# A nanobody on the helical face of a GreA/GreB protein

The surface covered by this nanobody is mostly helical, with aromatic and aliphatic side chains set among charged ones. It belongs to a Mucilaginibacter protein containing a transcription elongation factor GreA/GreB C-terminal domain. All the structures and binding effects described here were computed, and none was measured.

Target sequence: MRTIPLILTKEEYKLLTDQYESVTTPVFNKQKLFQELKDAKIVGPQSMPLNVVSSNSDVLIWNINKNQTFSISIVAEDSPERGTNKIRVTDPIVVALLGYPAGAMTEWEMKDGINKFKVISVGQGRVDDALAGHHRS

Starting nanobody: QVQLVESGGALVQPGGSLRLSCAASGFTSKALYLRWYRQAPGKEREWVAGMWVKVDSTSYEDSVKGRFTISRDDARNTVYLQMNSLKPEDTAVYYCNVDFSEEYWGQGTQVTVSS

The predicted pose of the binder on its target:
Amino acid sequence: MRTIPLILTKEEYKLLTDQYESVTTPVFNKQKLFQELKDAKIVGPQSMPLNVVSSNSDVLIWNINKNQTFSISIVAEDSPERGTNKIRVTDPIVVALLGYPAGAMTEWEMKDGINKFKVISVGQGRVDDALAGHHRS
Amino acid sequence: QVQLVESGGALVQPGGSLRLSCAASGFTSKALYLRWYRQAPGKEREWVAGMWVKVDSTSYEDSVKGRFTISRDDARNTVYLQMNSLKPEDTAVYYCNVDFSEEYWGQGTQVTVSS
Repeated sequence: MRTIPLILTKEEYKLLTDQYESVTTPVFNKQKLFQELKDAKIVGPQSMPLNVVSSNSDVLIWNINKNQTFSISIVAEDSPERGTNKIRVTDPIVVALLGYPAGAMTEWEMKDGINKFKVISVGQGRVDDALAGHHRS
Repeated sequence: QVQLVESGGALVQPGGSLRLSCAASGFTSKALYLRWYRQAPGKEREWVAGMWVKVDSTSYEDSVKGRFTISRDDARNTVYLQMNSLKPEDTAVYYCNVDFSEEYWGQGTQVTVSS
């Protein structure tokens, strides 16, 4: 039960396609991205579920291999403030988890090898387009 | 496993138009990325246009923007390249490239732009 469809905006999908195309992307990650991109569900920003990792999420993560729990705040393109846990959306940990719901597990090859991650919780930390409003059209 | 056959290459005058076709033996709707490349004599093959299938996002090399359009017809499993306002520097063999789980290439079709 590890092949759930990612839920992505069009912009997030394109970010993952850049990773798929990159010559530096490990073969393990490229194979996972192929299946994820093939099966992904594309939604508008207003339809993004609150429990799905998105480009403006605060995420609590468990690295199972290292038995370490940590949090990140995903920011779009700008340089993060020094001394914070703000992480650019292009960082490998974000690429590994983008589109996954809270409770999901996935494997990703990091610089130190393949690590298994669990998304413990997803929250909204910013006012921008990552905040889900109750808007229906 | 997947076969691609380009067609539609021809001799045309500068300013003319041409539409290339790439017939795929697999379903283009299941591909990740559809591309056109070209190779002029004595030069390296260069990327021309691409399309990400799930989101219908297109991109173009700077010299062809506004003149060339990539498209597809999933009912016919065919990728197209519409080429308008052709210039002599567009002379090349044009190749279709499709990424399903691996990259697949066609054999190419010759486009010649000259008076």

Residues are numbered sequentially along each chain, without an antibody numbering scheme. At the start, binder L32 in CDR1 lay against target F34, L37 and K38. In CDR2, W52 covered target T17, Y20 and E21, while K54 hydrogen-bonded to the target backbone at K38 and A40. Binder V55 rested on target K10, Y13 and I42, and S57 on target K14. In CDR3, D99 hydrogen-bonded to target Y20.

Each round mutated the working design, the best nanobody so far, and was judged against it.

## CDR3 and CDR1 around target Y20, E21 and F34

Round 1 tested D99->E + S101->Y, and the variant, modelled with the target, seemed no different as a binder. The longer acid at 99 gave up the hydrogen bond to target Y20 and leaned on F34. Position 101 swapped a glancing contact with target F34 for one with K38. Neither mutation was kept.

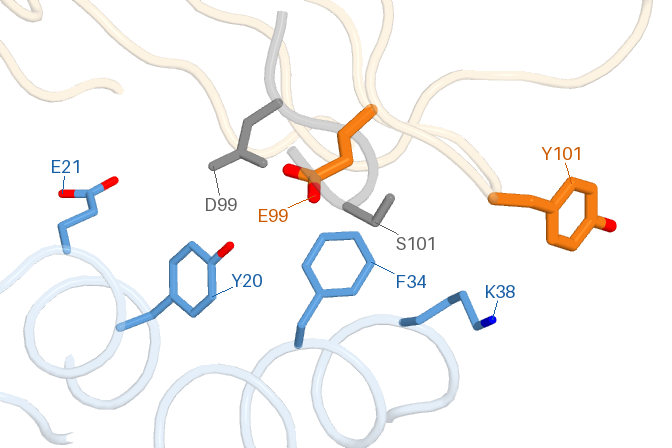
D99->E + S101->Y near target Y20, E21, F34 and K38, with old side chains gray, new ones orange and target residues blue, as in all the close-ups. Only one of the repeated predictions is pictured each time, with dashes for its possible hydrogen bonds; a bond that most other predictions lack is treated as absent in the text.

For Y33->R in round 2, the call was that predicted binding went up sharply. The CDR1 tyrosine had only grazed target E21, whereas arginine formed a salt bridge with it. A long, positive side chain presumably suited that carboxylate much better. R33 entered the working design.

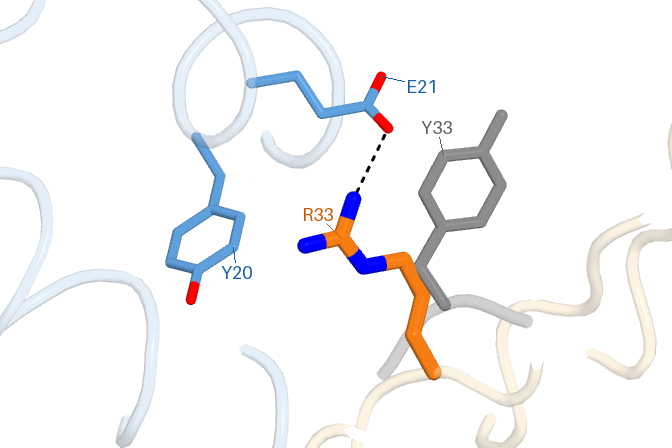
Y33->R beside target Y20 and E21.

Round 3's R33->I variant probably bound less strongly, according to the prediction. Isoleucine still touched target E21 but could not pair with its charge. Binder R35 picked up a salt bridge to E21, D99 bonded to target Y20 and S101 settled on F34, yet these apparently did not cover the loss. R33 stayed.

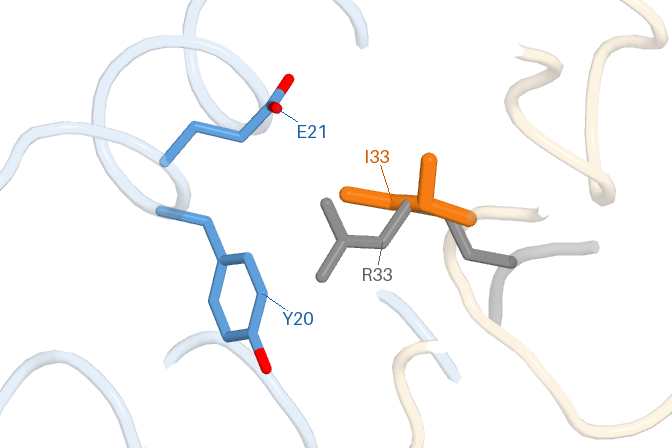
R33->I beside target Y20 and E21.

The round 4 combination, L32->I + R33->M + S57->D + D99->E, seemed to hurt predicted binding badly. No reliable pose emerged, so there were no new contacts to read. Removing the charge at 33 and reshaping L32, which now sat on target Y20, F34 and L37, were both plausible causes, but they could not be separated from the other mutations. The set was dropped.

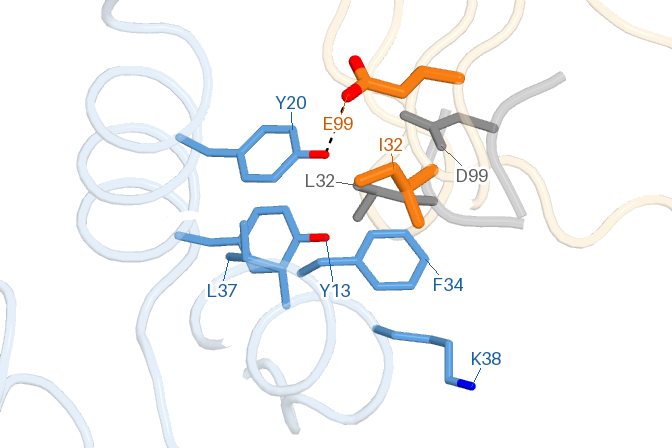
L32->I + D99->E with target Y13, Y20, F34, L37 and K38.

Round 5 made L32->A alone, and the modelled variant looked a weaker binder. Alanine touched target F34 and K38 but no longer reached Y20 or L37. Binder W52 gained contact with F34 and L37, and traded its packing on E21 for a hydrogen bond. Even so, a methyl group was probably too small for this hydrophobic patch, and leucine was retained.

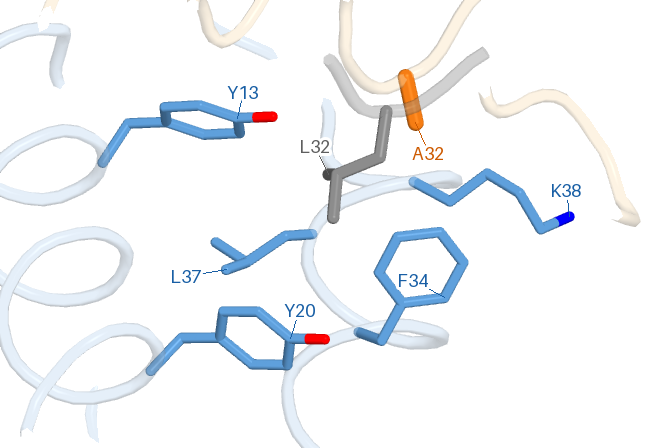
L32->A with target Y13, Y20, F34, L37 and K38.

## CDR2 along the helix from target K10 to E21

The call for W52->F + S101->A in round 6 was that predicted binding went down. The smaller ring kept target T17 and E21 but lost Y20. Alanine at 101 brushed target F34 much as serine had, and binder D99 regained its bond to Y20. The ring's shorter reach may have mattered in this pose, though it was not tested alone. Both mutations were discarded.

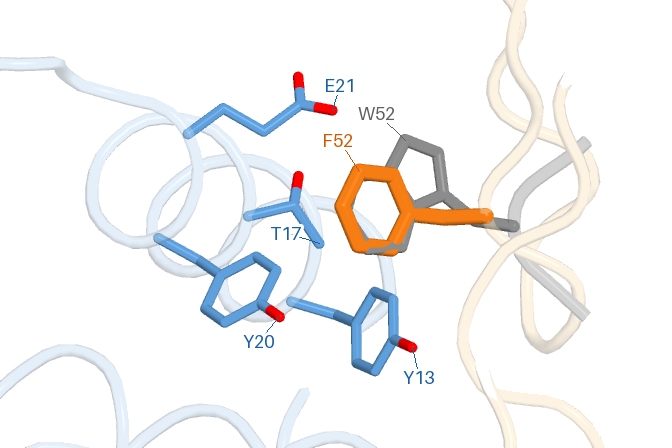
W52->F against target Y13, T17, Y20 and E21.

In round 7, L32->N + V55->M + S57->V + F100->Y gave a variant expected to bind far less strongly. It could not be placed on the target with confidence. Polar asparagine was an unlikely substitute for L32 on its hydrophobic patch, but V55's fit against target K10, Y13 and I42 was also at stake, as were light contacts at 57 and 100. The working design stood.

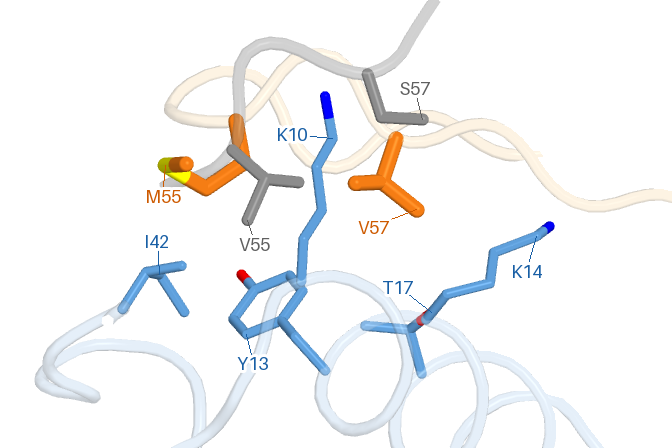
V55->M + S57->V near target K10, Y13, K14, T17 and I42.

Round 8's W52->F + S57->A seemed to do serious harm to predicted binding. The pose shifted, and phenylalanine held target T17 and Y20 while losing E21. Alanine at 57 lacked even serine's faint contact with target K14. These small losses did not obviously explain so large a drop, and the pair was set aside.

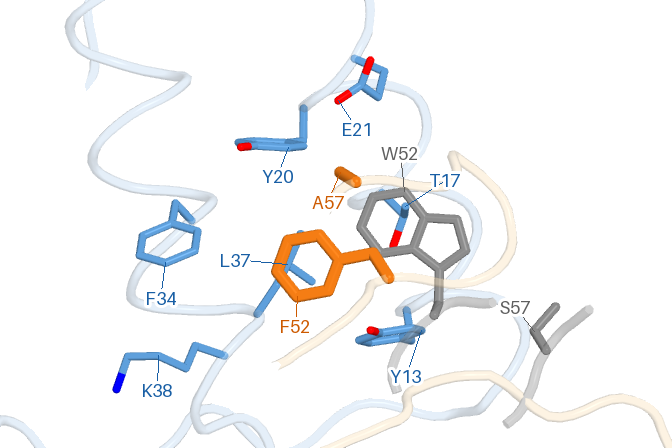
W52->F + S57->A with target Y13, T17, Y20, E21, F34, L37 and K38.

## The charged residues and the CDR3 edge

Round 9 combined S57->D + D99->L + F100->L + S101->A, and the modelled variant appeared to be a stronger binder. Where serine had skimmed target K14, D57 formed a salt bridge with it and also touched K10, despite lying near the like charge of E11. In CDR3, light contacts gave way to L99 packing on target Y20 and E21, and to A101 resting on F34 with a backbone hydrogen bond to Y20. L100 stayed peripheral.

The pose moved too. Binder R33 added contact with target T17 and a salt bridge to D18, R35 paired with E21, and W52 left Y20 and E21 to lie on Y13, K14 and T17. Better charge matching probably helped, although no single mutation could be credited. All four were carried forward.

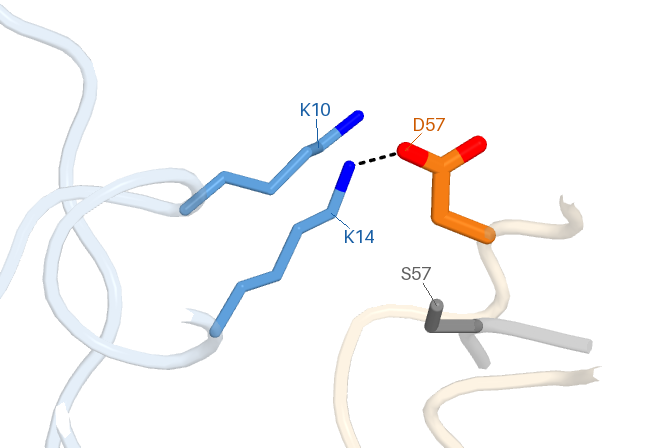
S57->D beside target K10 and K14.

Round 10 tried R33->I on this background, and the call was a steep fall in predicted binding. Isoleucine kept the contact with target T17 but lost the salt bridges to D18 and E21. A new backbone hydrogen bond from binder L100 to target Y20 did not compensate. The penalty exceeded that of round 3, plausibly because arginine now served D18 as well. R33 remained.

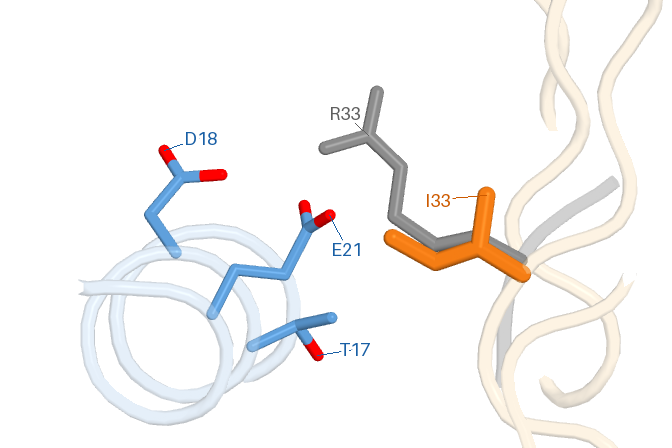
R33->I with target T17, D18 and E21.

The round 11 variant, L32->T + R35->P + L99->K + L100->S, probably bound much less strongly, the modelling suggested. No trustworthy pose was found. The mutations replaced leucines facing target Y20 and its neighbours with polar residues and removed R35, a partner of target E21. Proline may also have distorted the binder's backbone. Blame could not be apportioned, and none was kept.

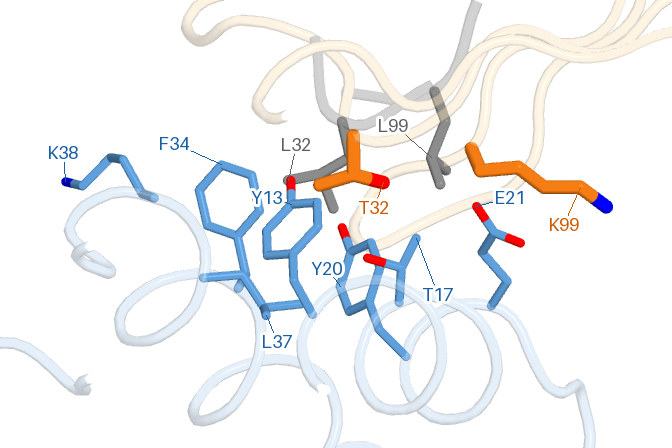
L32->T + L99->K with target Y13, T17, Y20, E21, F34, L37 and K38.

In round 12, K30->S + D57->Y + L100->I + A101->V seemed very damaging to predicted binding. Position 30 stayed marginal, V101 matched alanine's contacts, and I100 gained packing on target F34 and a backbone bond to Y20. The clear loss was at 57, where tyrosine only grazed target K14. That made the missing salt bridge the likeliest cause, and the set was rejected.

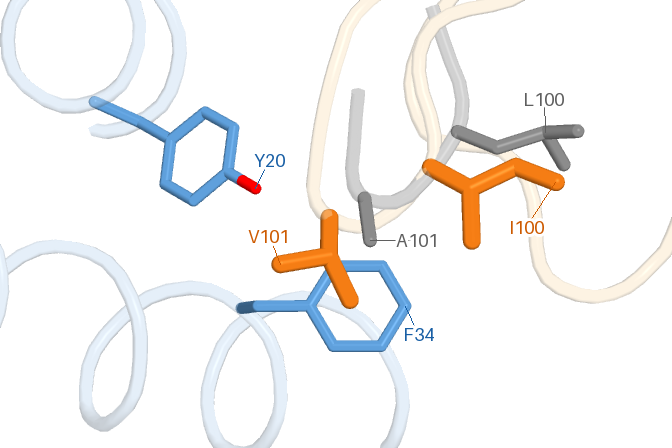
A101->V + L100->I against target Y20 and F34.

Round 13 made D57->R alone, and the modelled variant looked a far weaker binder. It had no dependable pose. Reversing the charge presumably turned attraction to target K10 and K14 into repulsion, which nearby E11 did not offset. Aspartate stayed.

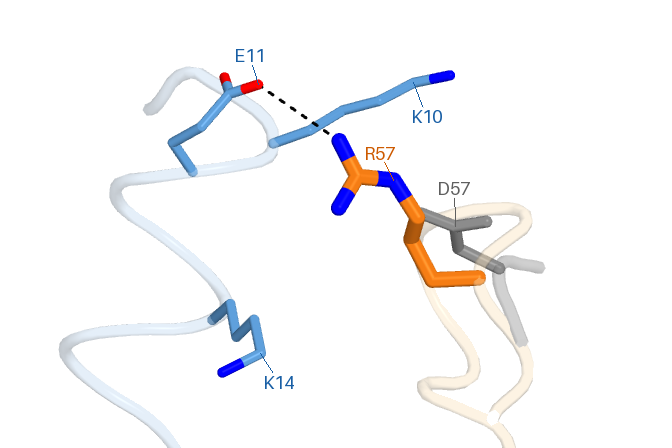
D57->R near target K10, E11 and K14.

For D57->G + L100->F in round 14, the call was that predicted binding dropped heavily. Glycine kept only a trace of contact with target K14, while F100 packed on F34 and made the backbone bond to Y20. As in round 12, added contact at 100 apparently could not replace the acid at 57. Neither mutation was adopted.

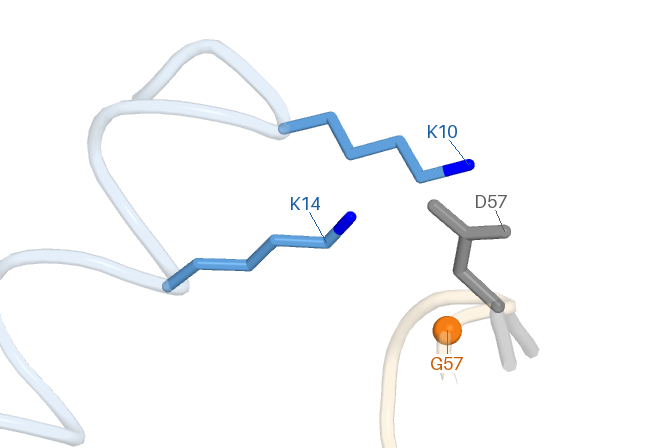
D57->G beside target K10 and K14.

## CDR2 around target Y13, and the rim

Round 15's W52->F + V55->L variant was predicted to bind more strongly. Phenylalanine covered target Y13, K14 and T17 just as tryptophan had. Leucine kept valine's contacts with target K10, Y13 and I42 and extended to K14.

W52->F had been part of the weaker variants in rounds 6 and 8, when tryptophan spanned target Y20 and E21. In the newer pose its extra size may have been unnecessary. The added reach of L55 was a plausible source of the gain, though it was not isolated. Both mutations joined the working design.

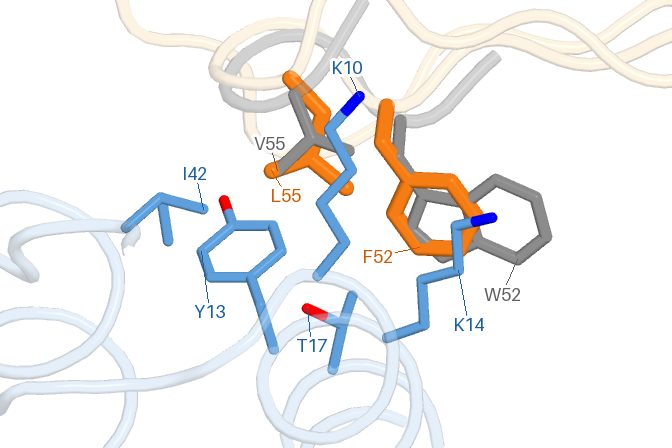
V55->L + W52->F against target K10, Y13, K14, T17 and I42.

The K30->N + T58->I pair in round 16 seemed to do nothing to predicted binding. Neither original residue had a stable contact with the target. N30 merely brushed target F34 and I58 stayed clear, while binder L100 gained the backbone bond to target Y20. The working design was left unchanged.

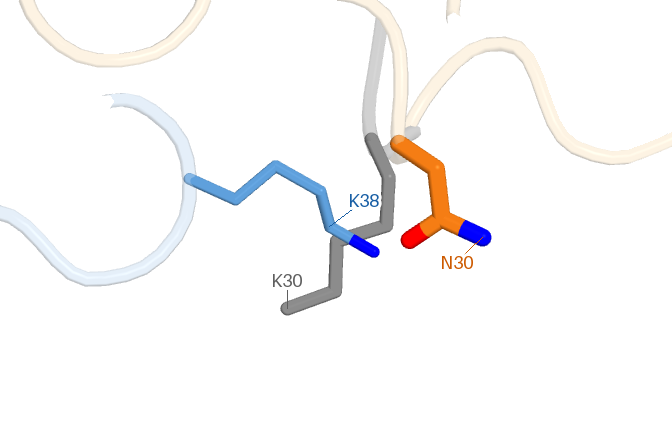
K30->N near target K38.

## What this surface wants from a binder

The best design came from round 15 and carried Y33->R + W52->F + V55->L + S57->D + D99->L + F100->L + S101->A. It was predicted to bind far better than the starting nanobody, with a confidently modelled interface.

Final nanobody: QVQLVESGGALVQPGGSLRLSCAASGFTSKALRLRWYRQAPGKEREWVAGMFVKLDDTSYEDSVKGRFTISRDDARNTVYLQMNSLKPEDTAVYYCNVLLAEEYWGQGTQVTVSS

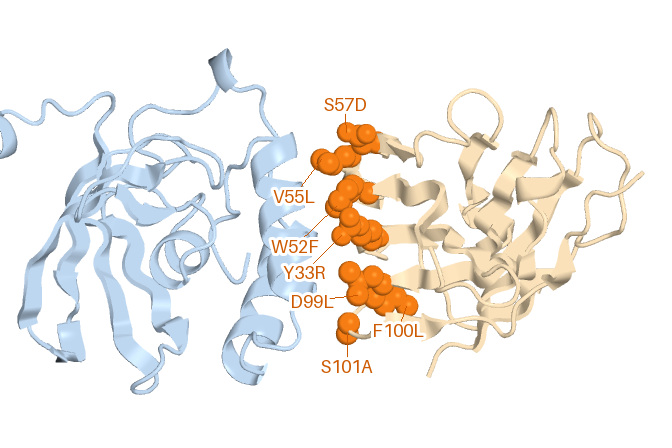
The whole final complex, with the target pale blue, the binder pale orange and the side chains that differ from the start as orange spheres.

The predictions favored opposite charges at two sites on the same target helix. Binder position 33 did best with arginine facing target D18 and E21, joined at E21 by R35. In the final pose, position 57 did best with aspartate facing target K14.

Around those charges, the models favored hydrophobic side chains of suitable reach: leucine at 32 on target Y20, F34 and L37, an aromatic ring at 52 on Y13, K14 and T17, and leucine at 55 reaching K10, Y13, K14 and I42. CDR3 contributed L99 against target Y20 and E21, and A101 against F34 with its backbone bonded to Y20, though neither was tested alone. Binder K54 retained its bonds to the target backbone at K38 and A40 but was never varied. Binder E103 lay near the like charge of target E21, an untested possible liability.

The predictions argued against removing the positive charge at 33, neutralizing or reversing D57, and shrinking L32. They showed no benefit from the mutations tried at rim positions 30 and 58, and extra contact at 100 never made up for a lost salt bridge.